Student: The target is ATP-dependent Clp protease adapter protein ClpS 2: MSDSPVDLKPKPKVKPKLERPKLYKVMLLNDDYTPREFVTVVLKAVFRMSEDTGRRVMMTAHRFGSAVVVVCERDIAETKAKEATDLGKEAGFPLMFTTEPEE

The starting nanobody, numbered sequentially along its chain, is: QVQLVESGGGMVQPGGSLRLSCAASGFTFSDYGMSWVRRAPGKGPEWVSTIKSSDGKTSYADSVKGRFTISRDNAKNTLYLQMNSLKPEDTALYYCATKVTIDGEESFHWGQGTQVTVSS

In silico complex, binder last:
Amino acid sequence: MSDSPVDLKPKPKVKPKLERPKLYKVMLLNDDYTPREFVTVVLKAVFRMSEDTGRRVMMTAHRFGSAVVVVCERDIAETKAKEATDLGKEAGFPLMFTTEPEE
Amino acid sequence: QVQLVESGGGMVQPGGSLRLSCAASGFTFSDYGMSWVRRAPGKGPEWVSTIKSSDGKTSYADSVKGRFTISRDNAKNTLYLQMNSLKPEDTALYYCATKVTIDGEESFHWGQGTQVTVSS
Repeated sequence: MSDSPVDLKPKPKVKPKLERPKLYKVMLLNDDYTPREFVTVVLKAVFRMSEDTGRRVMMTAHRFGSAVVVVCERDIAETKAKEATDLGKEAGFPLMFTTEPEE
Repeated sequence: QVQLVESGGGMVQPGGSLRLSCAASGFTFSDYGMSWVRRAPGKGPEWVSTIKSSDGKTSYADSVKGRFTISRDNAKNTLYLQMNSLKPEDTALYYCATKVTIDGEESFHWGQGTQVTVSS
């Protein structure tokens, strides 16, 4: 007999409410070497921020060590974080964007 | 050992020109992008210009577009910044910077800088 409750038994009912997609934060990490204007340029170019929003995010990272840049689906977050980090690398700066789950 | 040495700074009048050099050693120069960064008195670092290793594309801060030209000579391991139409607000200590990967380890480097003074 299949004695496991998971084999041929009726599958668990799907809950009536839709499950929210798991979201990821893209995080900007502060460093003491990347110029502020360059950080703002990257935020505008990769994340489509206005000048004002980009400067606020950059200053948040400066003051608190990091800042949330955007919350989005995992593959998008990882792609954008890598794109932004690679712009820093190609310019010769230690600029770092990472991802982490929102919760 | 990675080393970057800037030179070519000096005192010039407004409207003048200077050419900065950055001599690089201790890494495969042609594999890495490079930037010029400046620090004016009482201010933090300001990005000036970048040249990519992969395609040689250049980019500039808005404050210097049309006046400054970044270039590199891979045979001489040297980065350049041609600065034309200099203004008093260009007065600063100028550095070159790079981020290299050696044996899987990334490290960030910049030199001691070269002083540019534009006085009226």

All structures and binding effects here are computed rather than measured.

Would F108->Y in the binder's CDR3 strengthen its grip on the target?

Tutor: No, it weakens the predicted grip. Tyrosine adds a hydroxyl to the ring, but neither version has a reliable pose, so contacts cannot explain the loss. The starting design remains the parent, the best design so far.

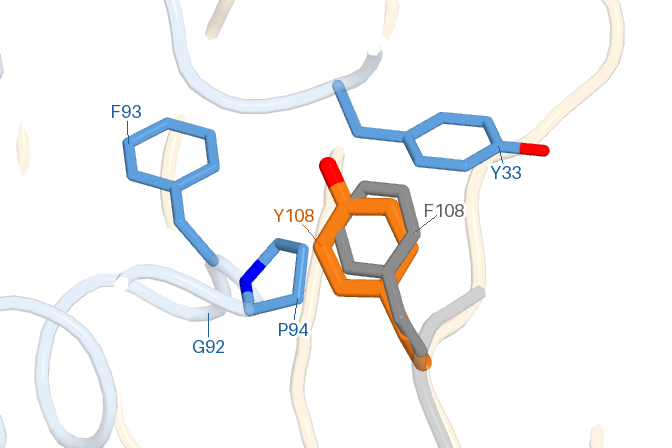
F108->Y near target Y33, G92, F93 and P94, with the old side chain gray, the new one orange and target residues blue. Only one of the repeated predictions is pictured each time, with dashes for its possible hydrogen bonds; a bond that most other predictions lack is treated as absent in the text.

Student: Does binding survive F29->V with G33->S intact?

Tutor: No, it is predicted to weaken. CDR1 trades an aromatic ring for a small branched side chain, and a flexible glycine for serine. The placement stays uncertain, and the two effects cannot be separated.

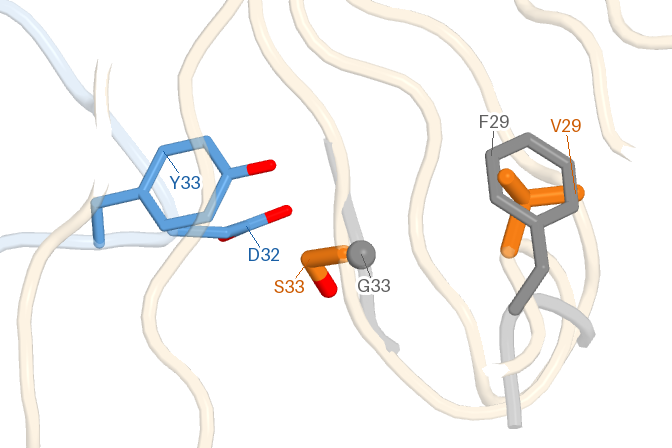
F29->V and G33->S with target D32 and Y33, the parent laid onto the variant's pose.

Student: What is your best estimate for T98->L with F108->H: stronger, weaker or preserved binding?

Tutor: Weaker, by this estimate. CDR3 becomes greasier at 98 and more polar at 108, without settling into a dependable position on the target.

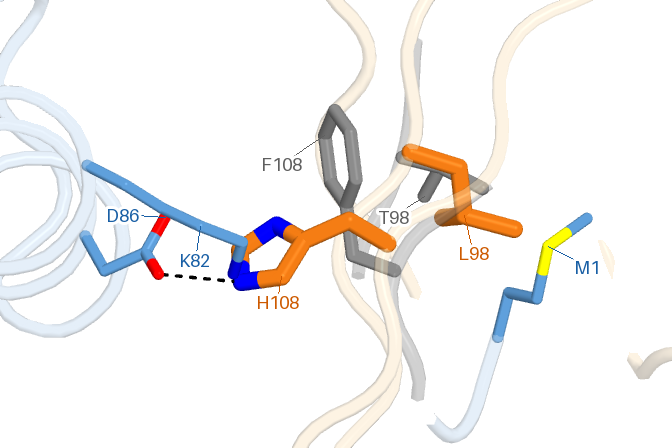
T98->L and F108->H with target M1, K82 and D86, the parent laid onto the variant's pose.

Student: Would S35->Q with T101->V tighten the grip?

Tutor: No, the modelled grip loosens. CDR1 gains a longer polar side chain, while CDR3 loses a hydroxyl that could form hydrogen bonds. The pose is too doubtful to show which matters.

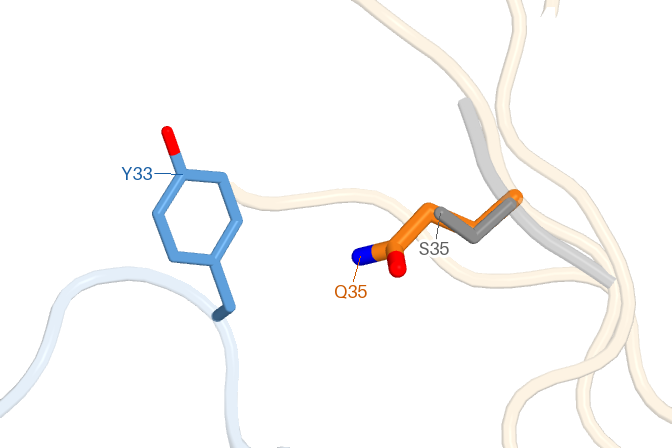
S35->Q with target Y33, the parent overlaid on the variant's pose.

Student: Does binding hold up under G33->Y alone?

Tutor: No, it is expected to weaken. A large ring replacing glycine could crowd or stiffen CDR1, though that is an inference from chemistry, without trustworthy contacts behind it.

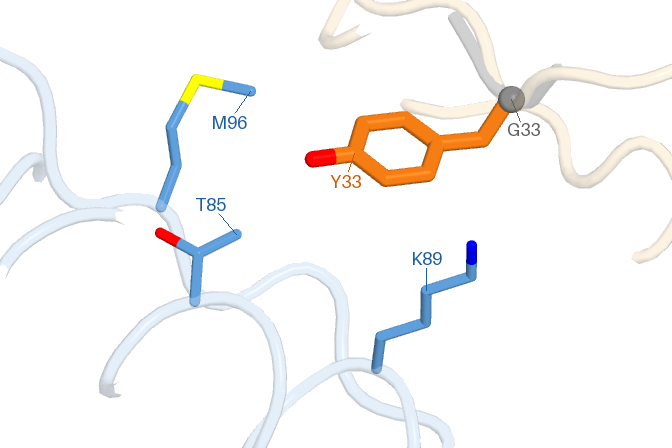
G33->Y with target T85, K89 and M96, the parent overlaid on the variant's pose.

Student: Do you estimate that S35->M with S54->T strengthens, weakens or preserves binding?

Tutor: Weakens, by this prediction. Small serines in CDR1 and CDR2 both grow, with only position 54 keeping a hydroxyl, and no clear binding mode emerges.

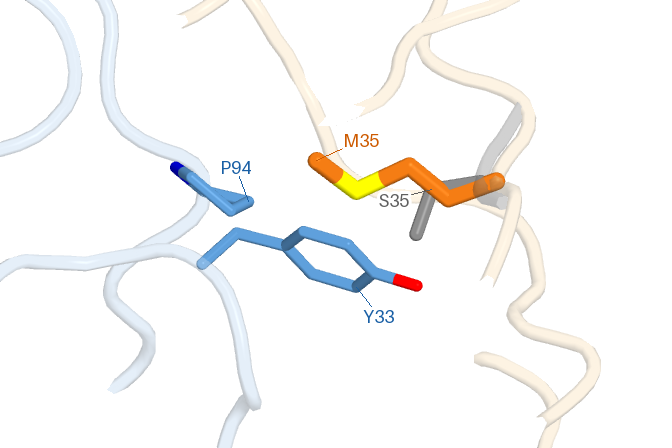
S35->M with target Y33 and P94, the parent laid onto the variant's pose.

Student: Would M34->F with E106->L strengthen the hold?

Tutor: No, the computed hold is weaker. This variant puts a ring into CDR1 and swaps a negative charge in CDR3 for a hydrophobic side chain. Where it sits on the target remains unresolved.

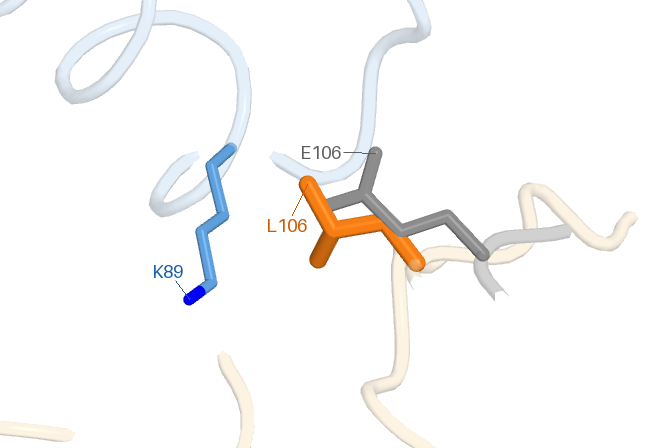
E106->L with target K89.

Student: Does binding come through S35->E with S54->D intact?

Tutor: No, predicted binding falls. CDR1 and CDR2 each gain a carboxylate, which is costly to bury without a partner, but the uncertain pose cannot tell us whether that happens.

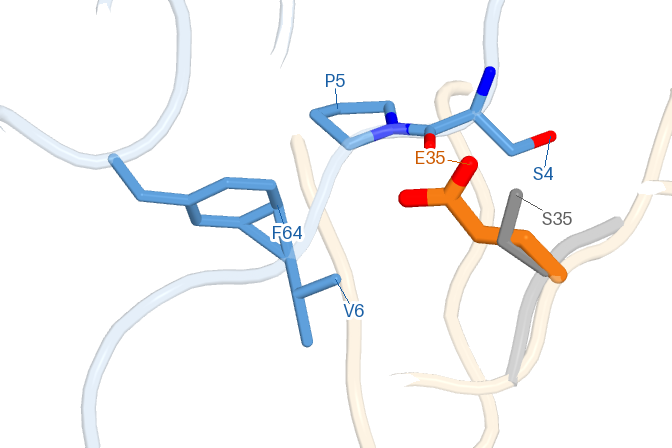
S35->E with target S4, P5, V6 and F64, the parent laid onto the variant's pose.

Student: Could you estimate whether S35->M by itself helps, hurts or preserves binding?

Tutor: Hurts, by this estimate. Methionine at this CDR1 position is thus unfavorable even without S54->T, although there are no reliable contacts to say why.

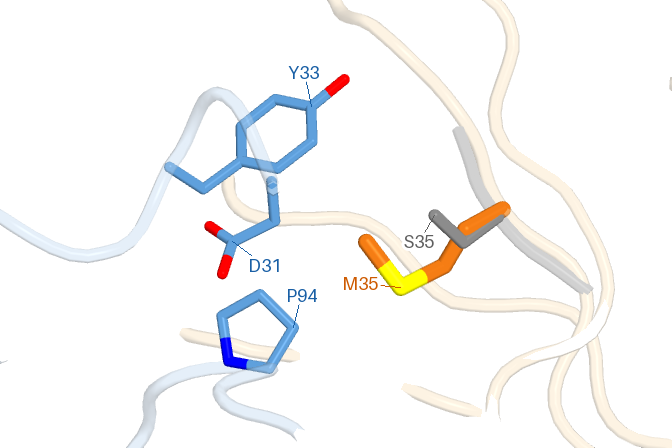
S35->M with target D31, Y33 and P94, the parent overlaid on the variant's pose.

Student: Would T50->I with T98->Q improve the grip?

Tutor: No, it is predicted to slip. CDR2 loses a hydroxyl and CDR3 gains a longer amide side chain, and the binder still has no convincing placement.

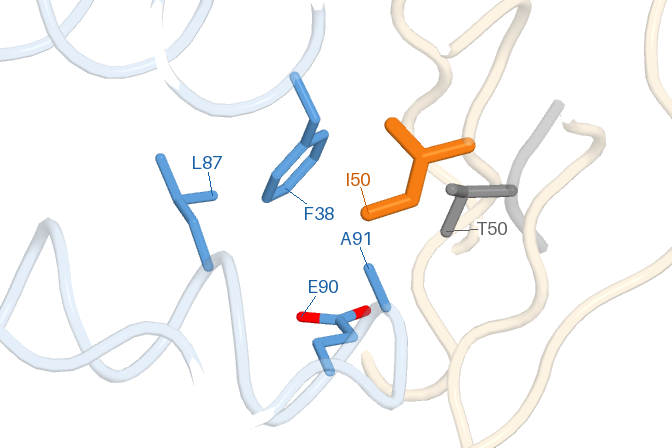
T50->I with target F38, L87, E90 and A91.

Student: Does binding survive S35->Y with T50->L?

Tutor: Not intact: modelled binding weakens. Both CDR1 and CDR2 gain bulk, again without a settled pose. Every variant enlarging binder S35 fares worse, suggesting that a small residue suits it, though only methionine appears alone. The parent is still the starting design.

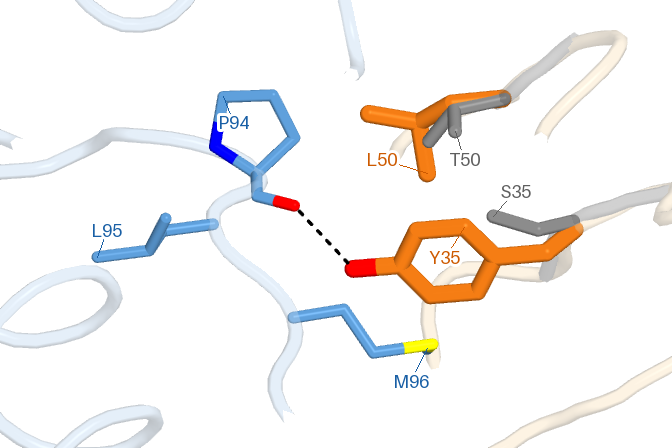
S35->Y and T50->L with target P94, L95 and M96, the parent laid onto the variant's pose.

Student: What is your best estimate of whether K99->M strengthens, weakens or preserves binding?

Tutor: Strengthens, by this estimate, and greatly. The binder now has a well-defined pose, with M99 in CDR3 resting against target K89, G92, F93 and P94, where a helix runs into a loop. Methionine is long and flexible like lysine, but uncharged. It plausibly suits the nonpolar rings of target F93 and P94, while lysine would bring a positive charge beside target K89. The old pose is too uncertain to confirm that repulsion. This variant becomes the parent.

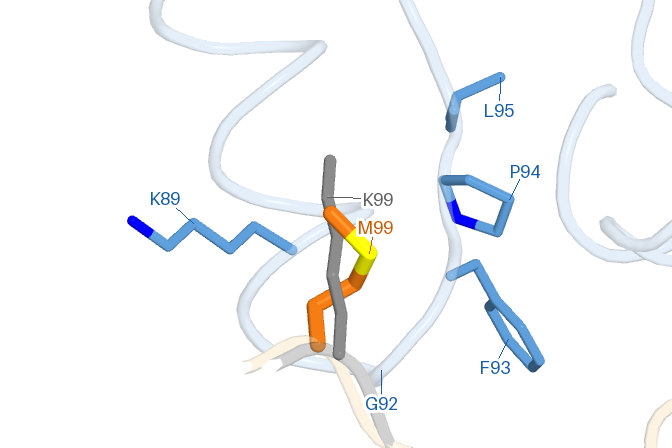
K99->M with target K89, G92, F93, P94 and L95.

Student: Would G33->R with T101->D strengthen this parent's grip?

Tutor: No, the predicted grip is far weaker, and the defined pose is lost. In the parent, G33 in CDR1 just grazes target E90 and G92, while T101 in CDR3 hydrogen-bonds to target K89. The new charges look complementary to E90 and K89, but arginine may not fit, or aspartate may spoil the hydrogen bond's geometry. Either could be responsible, and neither is kept.

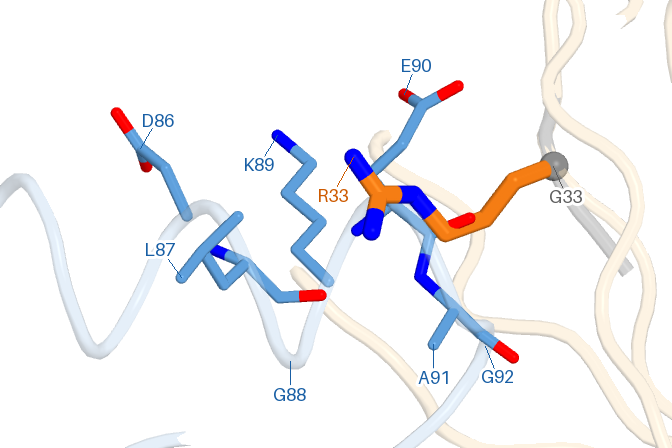
G33->R with target D86 through G92, the variant laid onto the parent's pose.

Student: Does binding survive T98->V with E106->D intact?

Tutor: Yes, and it is predicted to improve greatly. Both sit in CDR3. Valine matches threonine's shape without the hydroxyl, and either one only brushes target G92. Binder E106 lies against target K89 and forms a salt bridge with it; the shorter D106 keeps the bridge without the packing.

Those contacts do not explain so large a gain. Aspartate may hold the bridge with less flexibility to lose, or valine may steady the loop's base, but neither can take the credit alone. Both join M99 in the new parent.

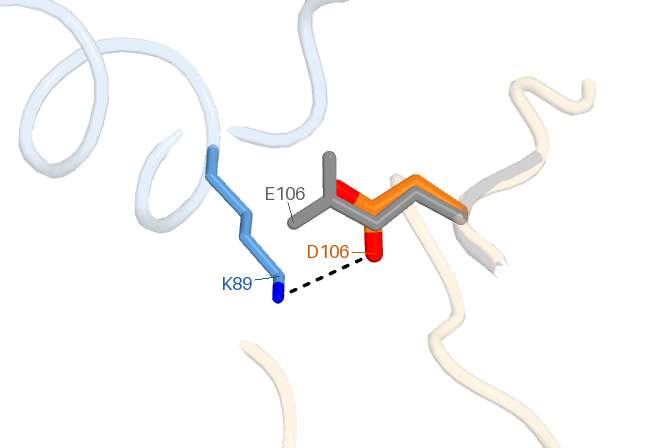
E106->D with target K89.

Student: Would you expect G33->S alone to strengthen, weaken or preserve binding?

Tutor: Weaken, and severely, by this prediction. Binder G33 lightly touches target E90, A91 and G92, and with serine the pose is no longer dependable. Since the tyrosine and arginine variants also fare worse, this CDR1 position may lack room for a side chain or need a backbone shape that glycine allows. The parent keeps G33.

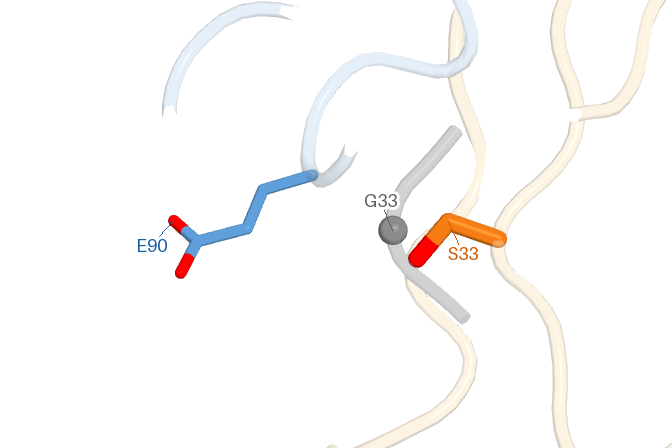
G33->S with target E90.

Student: Would V98->T with M99->L strengthen the hold?

Tutor: No, the computed hold weakens. In CDR3, position 98 still skims target G92, and leucine meets the same target residues as methionine: K89, G92, F93 and P94. The losses appear elsewhere, as binder P45 stops packing against target Y33, and binder F108 against target G92. Branched leucine may shift how the binder sits, but restoring T98 could also contribute. The parent is unchanged.

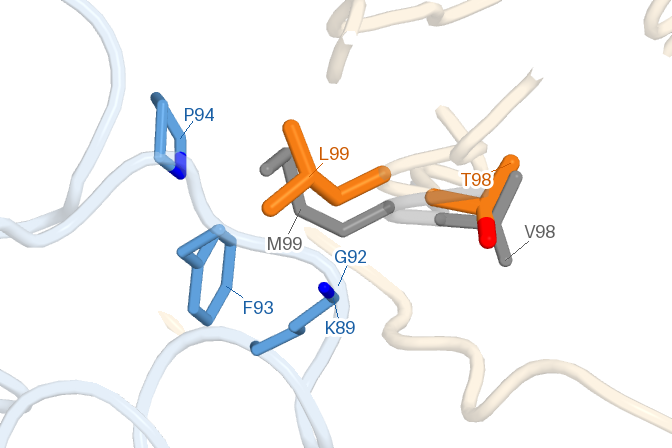
V98->T and M99->L with target K89, G92, F93 and P94.

Student: Does binding stay intact with S53->T and V98->Q?

Tutor: No, predicted binding drops sharply and the placement becomes unreliable. In the parent, S53 in CDR2 hydrogen-bonds to target E90 through both backbone and side chain, while V98 makes only glancing contact with target G92. Threonine's extra methyl might disturb those bonds, or glutamine might fit poorly at the base of CDR3. The pair leaves the cause open, and both mutations are dropped.

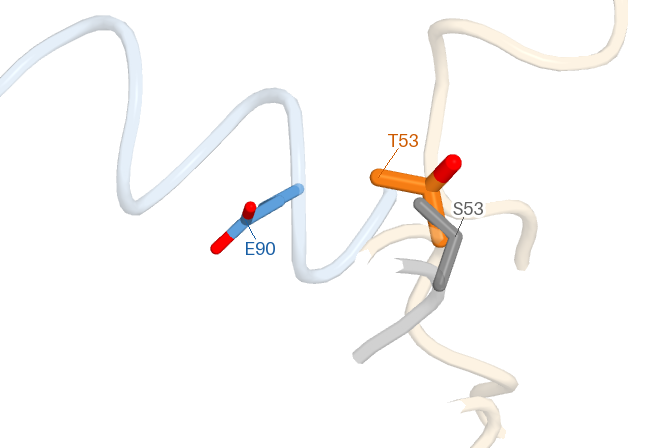
S53->T with target E90.

Student: Which design comes out best overall?

Tutor: The one carrying T98->V, K99->M and E106->D, which has a confidently modelled interface and is predicted to bind far better than the start: QVQLVESGGGMVQPGGSLRLSCAASGFTFSDYGMSWVRRAPGKGPEWVSTIKSSDGKTSYADSVKGRFTISRDNAKNTLYLQMNSLKPEDTALYYCAVMVTIDGEDSFHWGQGTQVTVSS

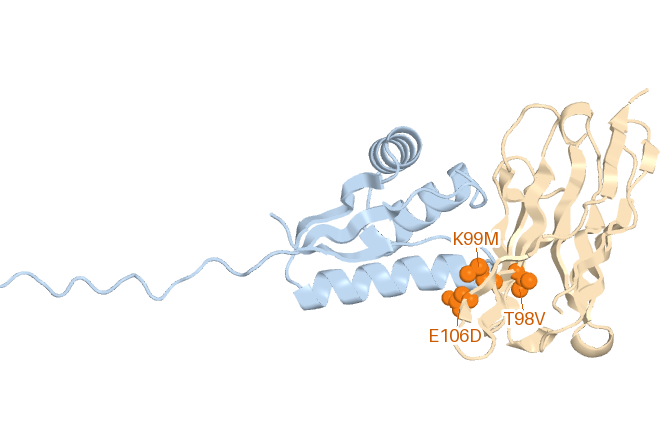
The whole final complex, with the target pale blue, the binder pale orange and the side chains that differ from the start as orange spheres.

Student: What does this target want from a binder?

Tutor: The predictions favor nonpolar cover for the target's loops around Y33, P35, F93 and P94. The clearest evidence is for methionine in place of lysine at binder position 99. Nearby, binder F108 lies against target Y33 and G92 through P94. The framework extends that surface: V37 meets target P35 and F93, P45 meets Y33 and P35, W47 meets P35, E37, F38 and F93, and W110 meets Y33.

At the end of the target's helix, they favor short polar partners. Binder D106 and T101 engage target K89, binder S53 bonds to target E90, and binder S35 bonds to the backbone of target A91. Binder K52 and T50 add packing against E90 and A91, respectively. Valine at 98 is favored together with D106, though their shares are unknown.

The predictions argue against restoring lysine at binder position 99, replacing G33, enlarging S35 or making F108 more polar. Even mild substitutions deserve care, since a residue with as little contact as G33 can be essential to the modelled fit.